# Side-chain swaps in an antibody Fv against a DUF3768 protein

A tyrosine ends the target's chain, and it sits in the binding site beside a proline, an isoleucine and a glutamate, with phenylalanines and more acidic residues nearby. The target is a DUF3768 domain-containing protein from a Pelagibius species, and the sequence shown may be just one domain of it.

Target: MTTTAQTDCGESGTNGATEAMRRVSIIGKQNDRYRSTLNGDAEIKGKIVTTPGIRENGPDFLMAALRAVRDFKEFSSDNDPYNEHEFGSVEVMGIKIFWKIDIYDAAYQYGSSKPADPSQSRRVLTLMLPIEY

Starting Fv: VH: EVQLQESGPSLVKPSQTLSLTCSVTGDSVRRNGWSWIRKFPGNKLEYMGYIGIDGETAYHPSLKSRISITRDTSKNQHYLQLSSVTTEDTATYYCANTNRDYWGEGTLVTVSA VL: DIVLTQSPATLSVTPGDSVSLSCRASQSVGDLLHWYQQKSHESPRLLIKYASERMSGIPSRFSGSGSGTDFTLSINSVETEDFGMYFCQQISGNLATFGGGTKLEIK

Folding the sequences together gives this model.
């Protein structure tokens, strides 16, 4: 139960719109911290998951894929329309891969109701082949 | 419920461009990858290519000079163009997301003078 | 280029027979191989993912095995609704490819 649009706010009013914009900025920065540390951040917790397509390409490929995802910075309005930095595409050893961050509650059971609150949120970074998505 | 529907001409003359539309309901074209597959007479399948959620494409090497897969996320559609067709391009064409097992019904395109 | 060779091209059986369909890859694809069924006048249907993972709703008489280069789709006690085409597909690398198919037909 995870969506890439979970931080969009439909509330009206100036205070609601300002808070929604602040929440999006916070979530994007938290996603960057989580990814660039490969789940090594003391505050932003989660786990990393790989698909069979990633694993079957071998350990050298997996390590190269993790490094490419860690260092990823090529966000644009086309691939990151919500500015949450939750998805990317990168070529690794001649093979295109996708990565995606989903934000869950602390039990990994449902989508987080407060994705900007690290104490109530857990991130799952998934690496996959495009055809597996 | 996700539904995919191919539309386009059933008869195309040699040297023309084959253009097909896939209309998607029940899911977002922007949020998924989409493939085109064709079935030749004689029951052979060919994976023609895909467009990923990043908007980038990958194509079968034998088609790369003639194929284009594009999308219009505002219309929730994606498209196949195959230029310079010959009778060897006669096939049933499917749009799909094969990972989620979503398929259109297929459309027979005959290339004939 | 990864070539998938399916054999036999045609398999004629009586309902109740058990059969095995072969798919051989020209190089290792690990477990990155799927099986599809296509009946007459229908779209393909995904039966087995990743060599052995049966899709939800697929009868247990279908099973997949193998890894690397040699793969098998087994059908225990063929039913009349099983006749049609069967295709393997590899998803290793940047682009998927299909095998040539096996036609399962009534004897």
């Amino acid at each position: 139960m995870t969506t890439t649009a979970q931080t969009d706010c439909g509330e009206s009013g100036t205070n609601g719109a300002t808070e929604a914009m602040r929440r999006v900025s916070i979530i994007g920065k938290q996603n960057d911290r989580y990814r660039s540390t490969l789940n090594g951040d003391a505050e932003i917790k989660g786990k990393i998951v790989t698909t069979p397509g990633i694993r079957e390409n071998g350990p050298d490929f997996l390590m190269a894929a993790l490094r490419a995802v860690r260092d990823f910075k090529e966000f644009s309005s086309d691939n990151d329309p919500y500015n949450e930095h939750e998805f990317g595409s990168v070529e690794v050893m001649g093979i295109k891969i996708f990565w995606k961050i989903d934000i869950y509650d602390a039990a990994y059971q449902y989508g987080s109701s407060k994705p900007a609150d690290p104490s109530q949120s857990r991130r799952v970074l998934t690496l996959m082949l495009p055809i597996e998505y | 419920e996700v539904q995919l529907q191919e539309s386009g001409p059933s008869l195309v003359k040699p040297s023309q461009t084959l253009s097909l539309t896939c209309s998607v309901t029940g899911d977002s074209v922007r949020r998924n990858g989409w493939s085109w597959i064709r079935k030749f007479p004689g029951n052979k399948l060919e994976y023609m290519g895909y467009i990923g959620i990043d908007g980038e494409t990958a194509y079968h090497p034998s088609l790369k000079s003639r194929i284009s897969i594009t999308r219009d996320t505002s219309k929730n559609q994606h498209y196949l163009q195959l230029s310079s067709v010959t009778t060897e391009d006669t096939a049933t064409y499917y749009c799909a997301n094969t990972n989620r097992d979503y398929w259109g019904e297929g459309t027979l395109v005959t290339v004939s003078a | 280029d990864i070539v998938l060779t399916q054999s036999p091209a045609t398999l004629s059986v009586t309902p109740g027979d058990s059969v095995s369909l072969s798919c051989r890859a020209s190089q290792s694809v690990g477990d990155l191989l799927h099986w599809y069924q296509q009946k007459s006048h229908e779209s393909p249907r995904l039966l087995i993912k990743y060599a052995s993972e049966r899709m939800s709703g697929i009868p247990s008489r279908f099973s997949g095995s193998g890894s690397g280069t040699d793969f098998t789709l087994s059908i225990n006690s063929v039913e009349t609704e099983d006749f049609g085409m069967y295709f393997c597909q590899q998803i290793s690398g940047n682009l998927a490819t299909f095998g040539g198919g096996t036609k399962l037909e009534i004897k």

Every structure and effect described here comes from computation, with nothing measured at the bench. Binder residues carry H: or L: for the heavy or light chain, and target residues have no prefix. Numbering is sequential along each chain rather than by an antibody scheme.

## 1. L:N94->E

This CDR-L3 swap is expected to hurt badly. In the starting design, the asparagine hydrogen-bonds to the backbone of G94 and K96 and rests against I95, whereas the mutant cannot be placed reliably on the target. An amide can both donate and accept hydrogen bonds. Glutamate only accepts them and brings a charge, which may suit this stretch of backbone poorly.

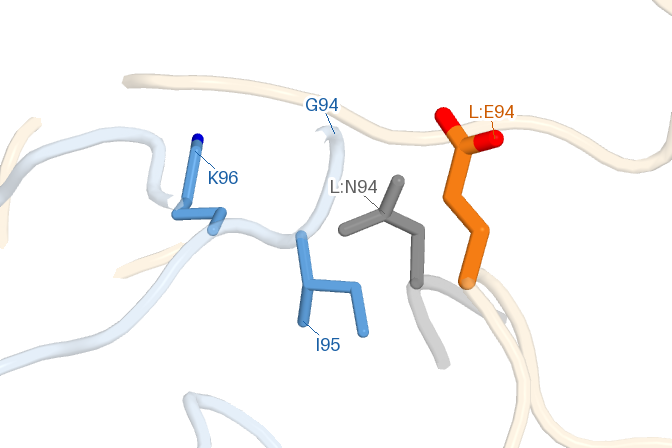
L:N94->E overlaid on the earlier pose near G94, I95 and K96, with the old side chain gray, the new one orange and target residues blue. Each close-up shows one of several predicted models, with close polar atoms joined by dashes; the text counts only contacts that most of the models share.

## 2. L:Y50->D

Predicted affinity is far lower with aspartate at this CDR-L2 position. The tyrosine lies against P52 and hydrogen-bonds to E132. No dependable pose emerges for the mutant, but aspartate probably forfeits both contacts while bringing a negative charge toward E132.

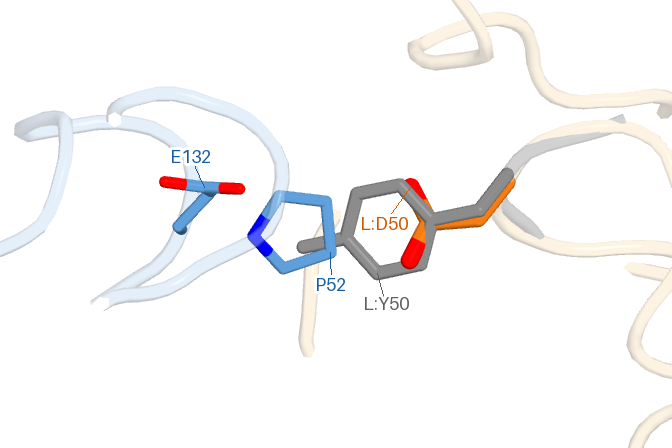
L:Y50->D overlaid on the earlier pose, with P52 and E132.

## 3. L:A96->L

Leucine here in CDR-L3 makes a poorer predicted binder. The alanine only grazes I131, which might suggest room for a larger hydrophobic group. The mutant's placement is uncertain, though, and the gap may simply be too small for leucine.

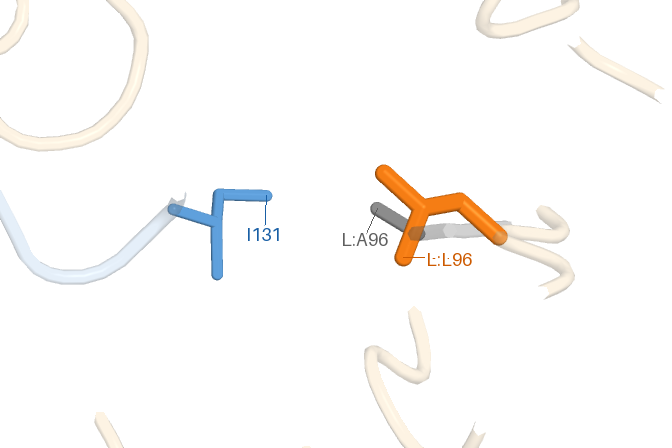
L:A96->L superimposed on the earlier pose beside I131.

## 4. L:L32->I

This conservative CDR-L1 swap is predicted to be harmful. Leucine sits against P52, G53 and E56 on a target helix, and isoleucine yields no trustworthy set of contacts. The two are equal in size, so shape is the likely issue: isoleucine branches closer to the backbone and may fit less well over the glycine.

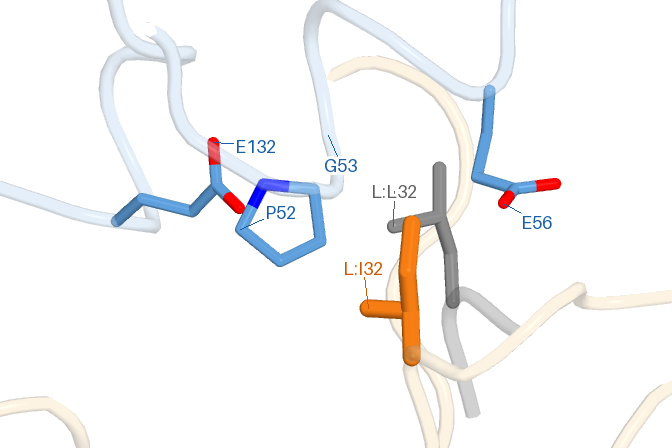
L:L32->I with P52, G53, E56 and E132.

## 5. H:G33->D

With aspartate in this CDR-H1 position, the Fv is expected to be a much weaker binder. Glycine makes only marginal contact with Y133, and the mutant has no well-defined binding mode. A plausible reading is that the target's chain end needs the space glycine leaves, and that an acid is unwelcome near the terminal carboxylate.

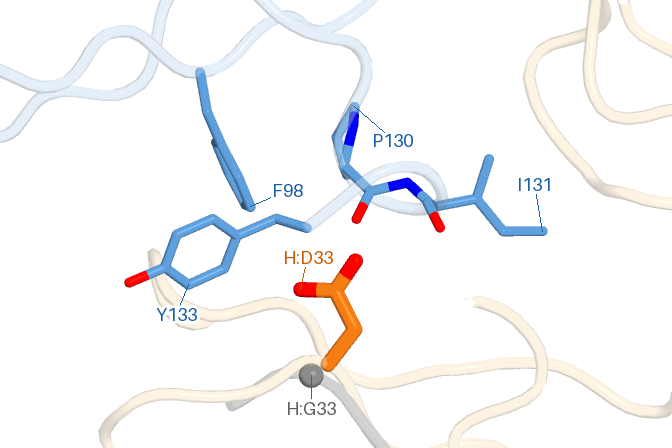
H:G33->D overlaid on the earlier pose among F98, P130, I131 and Y133.

## 6. L:I91->M

Methionine at this CDR-L3 position is expected to hurt. The original isoleucine makes a hydrophobic contact with I131, while the mutant's contacts are too uncertain to read. Methionine is also nonpolar, but its longer, more flexible chain may present a less well-formed surface.

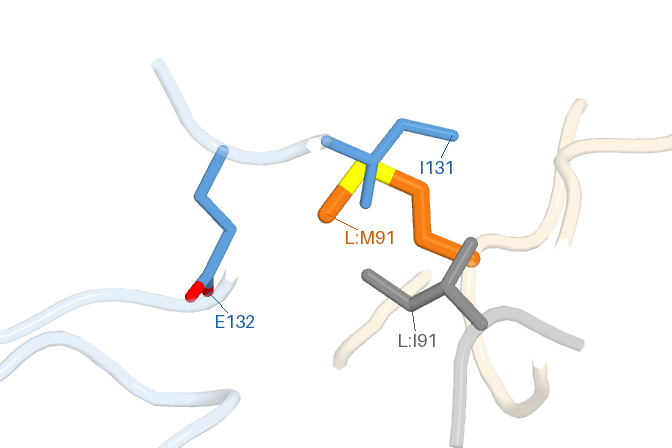
L:I91->M with I131 and E132.

## 7. L:I91->A

Alanine at the same position also lowers predicted affinity. The complex is not modelled with confidence, but a lone methyl group would presumably give up most of isoleucine's contact with I131.

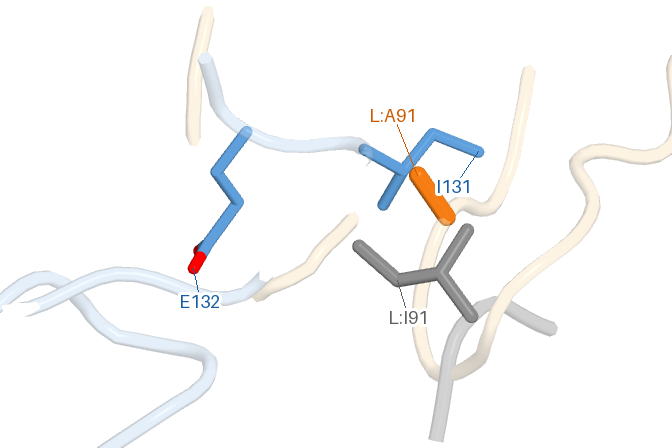
L:I91->A beside I131 and E132.

## 8. L:I91->V

The valine mutant is a poorer predicted binder too. It keeps isoleucine's branching and is only one carbon smaller, yet no reliable pose results. Taken together, the three swaps suggest that the contact with I131 depends on both reach and shape, and that hydrophobicity alone is not enough.

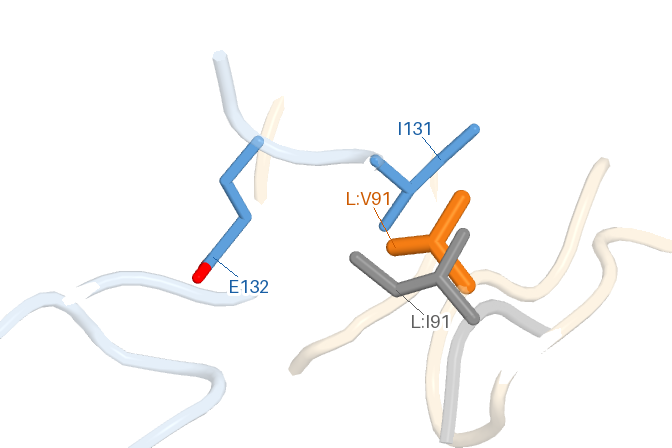
L:I91->V next to I131 and E132.

## 9. L:Q89->F

Putting phenylalanine at the base of CDR-L3 is predicted to be harmful. Glutamine just brushes I131, and where the ring would sit is unresolved. As at L:A96, extra bulk may crowd the space around I131, though the contacts do not establish this.

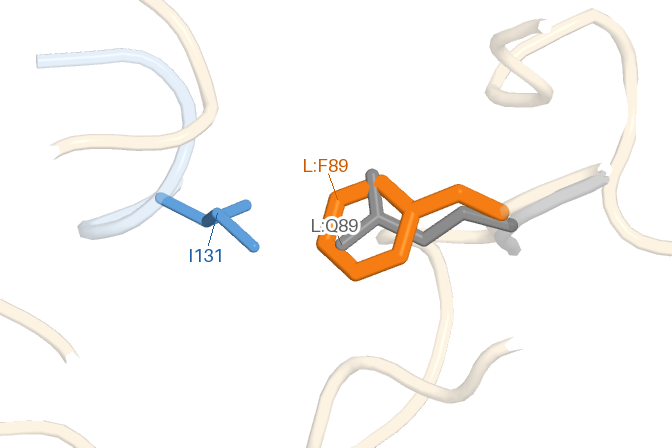
L:Q89->F superimposed on the earlier pose, with I131.

## 10. L:G30->D

This CDR-L1 swap is expected to give a weaker binder. Glycine lies at the edge of contact with E56, and the mutant lacks a convincing pose. Repulsion is a reasonable guess, since the swap adds another acid where L:D31 already sits close to E56.

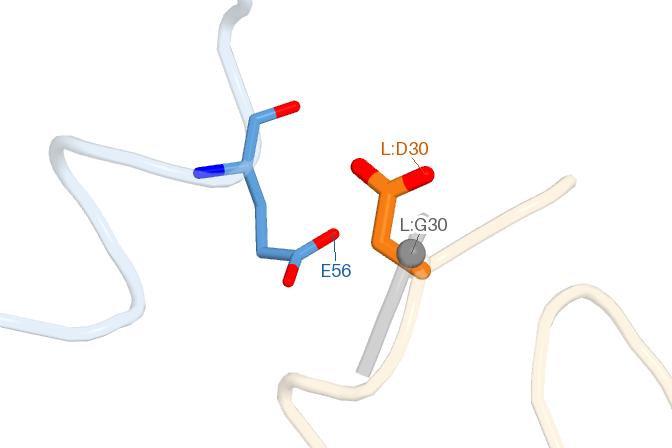
L:G30->D with E56.

## 11. L:N94->M

Predicted affinity is lower with methionine at this CDR-L3 position. Its side chain could in principle lean on I95, but cannot reproduce an amide's hydrogen bonds to the G94 and K96 backbone. The mutant's pose is unclear. Losing those bonds would fit both swaps here, with charge perhaps explaining glutamate's larger penalty.

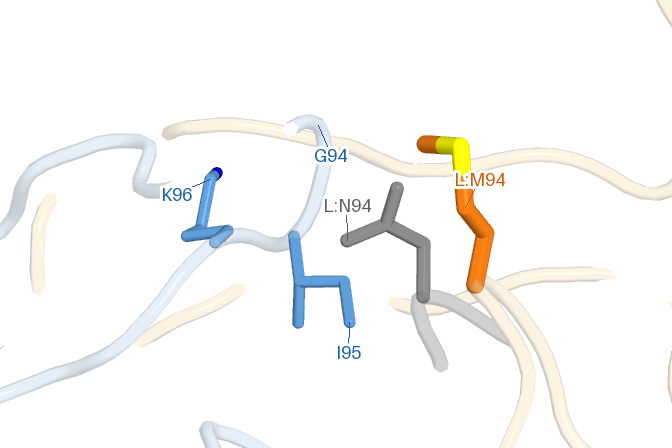
L:N94->M overlaid on the earlier pose near G94, I95 and K96.

## 12. L:L32->K

Lysine at this CDR-L1 position is expected to hurt. A salt bridge to E56 looks possible on paper, but no credible pose supports one. As with isoleucine, the likely cost is leucine's fit against P52, G53 and E56. The starting design is still the running best.

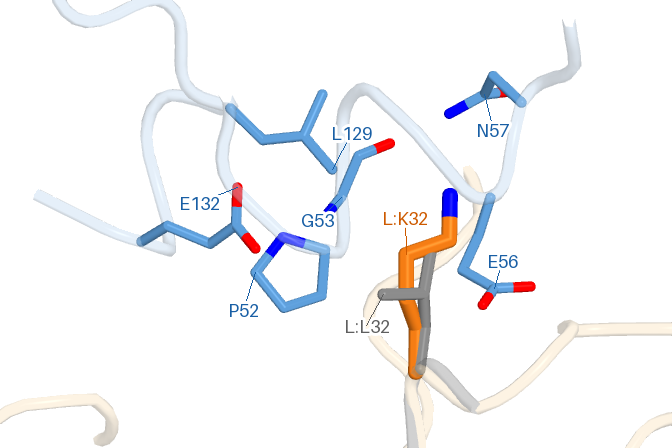
L:L32->K overlaid on the earlier pose among P52, G53, E56, N57, L129 and E132.

## 13. H:I53->R

Arginine at this CDR-H2 position makes a far better predicted binder. Isoleucine offers only nonpolar contact with F87, F98 and Y133. Arginine gives up F98 but still lies against F87 and Y133, and it adds a salt bridge to E86 and a hydrogen bond to Y133. Elsewhere, H:Y50 gains contact with I131, and H:N99 with Y133.

Arginine probably suits this spot because the aromatic patch has an acidic rim. Its long stem and flat guanidinium group can cover rings while delivering a positive charge to the glutamate. This mutant becomes the running best.

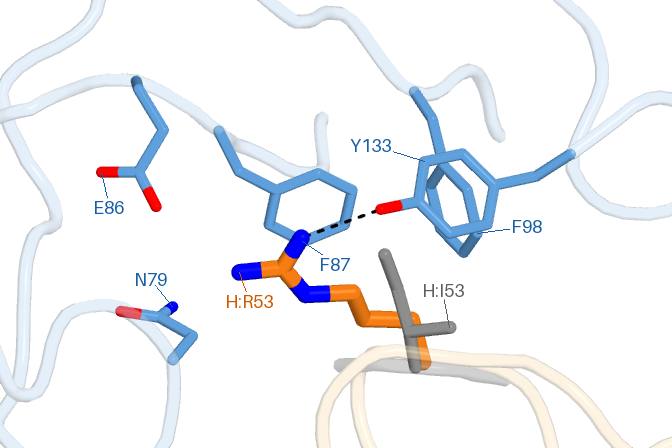
H:I53->R with N79, E86, F87, F98 and Y133.

## 14. L:D31->H

Added to H:I53->R, this CDR-L1 swap is expected to help. Aspartate holds a negative charge close to E56, whereas histidine hydrogen-bonds to that residue, with a backbone hydrogen bond as well. Replacing repulsion with polar pairing is the likely benefit, and histidine need not be charged to provide it. The contact between H:Y50 and I131 drops out, but the swap is carried forward.

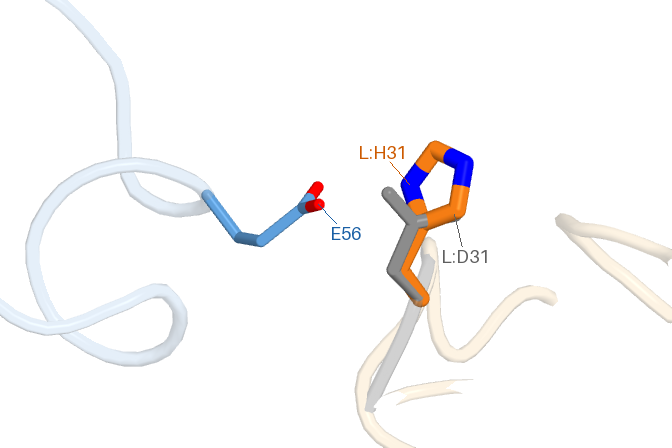
L:D31->H beside E56.

## 15. H:N32->H and L:I91->M

Together, these CDR-H1 and CDR-L3 swaps lower predicted affinity relative to the running best. H:H32 skims Y133 just as the asparagine does, and L:M91 touches I131 and E132 just as the isoleucine now does, so the contacts do not explain the drop. Methionine is a suspect given mutant 6, but that result comes from a different background, and the histidine is not tested alone. Neither swap is kept.

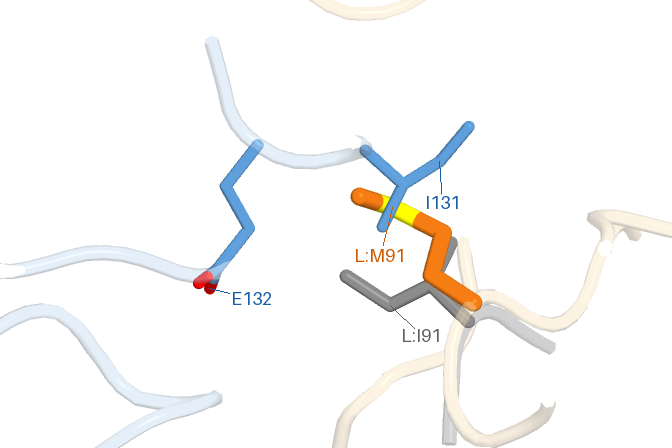
L:I91->M with I131 and E132.

## 16. H:T98->N and H:N99->T

Exchanging these CDR-H3 neighbours is predicted to be helpful. Beforehand, H:T98 has no consistent target contact, while H:N99 hydrogen-bonds to the E132 backbone and rests on E132 and Y133. Afterward, H:N98 hydrogen-bonds to the backbone of P130 and Y133 and lies against Y133, while H:T99 hardly reaches E132 or Y133.

In effect, the amide moves one position, where it seems better placed to hold the chain end. H:Y50 also regains I131, and H:R100 no longer sits near the like-charged K100, although L:I91 loses its contact with E132. The gain belongs to the pair, since neither swap is isolated, and both are kept.

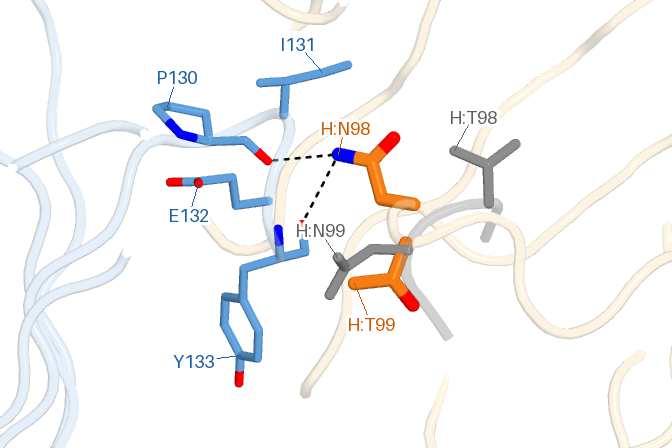
H:T98->N and H:N99->T with P130, I131, E132 and Y133.

## The overall best design

Final Fv: VH: EVQLQESGPSLVKPSQTLSLTCSVTGDSVRRNGWSWIRKFPGNKLEYMGYIGRDGETAYHPSLKSRISITRDTSKNQHYLQLSSVTTEDTATYYCANNTRDYWGEGTLVTVSA VL: DIVLTQSPATLSVTPGDSVSLSCRASQSVGHLLHWYQQKSHESPRLLIKYASERMSGIPSRFSGSGSGTDFTLSINSVETEDFGMYFCQQISGNLATFGGGTKLEIK

This design carries H:I53->R, L:D31->H, H:T98->N and H:N99->T. Its predicted affinity is far higher than that of the start, and its interface is modelled with confidence.

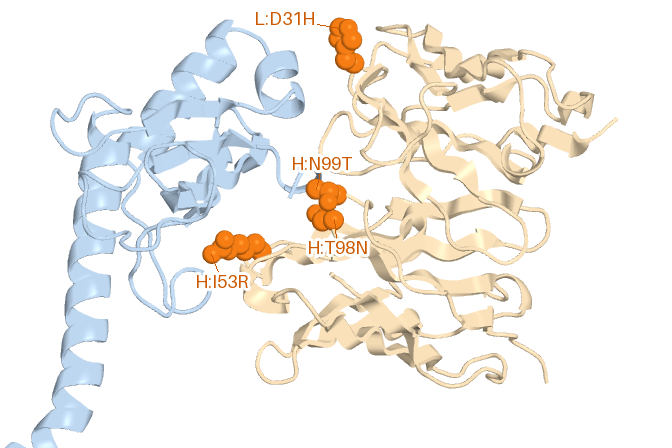
The whole final complex, with the target pale blue, the binder pale orange and side chains that differ from the start as orange spheres.

## What this target wants from a binder

The predictions favor a close fit around the chain end, P130 to Y133. H:Y47, H:Y50 and L:I91 surround I131 with aromatic and aliphatic surface, L:Y50 hydrogen-bonds to E132, and H:N98 offers an amide to the target's backbone.

They also favor long, positive side chains where aromatic and acidic residues meet. H:R53 links F87 and Y133 with E86, and in the final model the unchanged H:R31 pairs with E84 and E86 while H:R30 rests on P81 and Y82. Charge matching is local, however: the acidic H:D54 pairs with K96 and hydrogen-bonds to S89. On the helix bearing P52 and E56, the preferred combination is L:L32 for shape and L:H31 for hydrogen bonding.

The predictions argue against acids near E56 or the chain end, extra bulk at L:Q89 and L:A96, and even conservative replacements of L:L32 and L:I91. They favor keeping H:G33 small and retaining L:N94, although that asparagine is not among the final model's main contacts.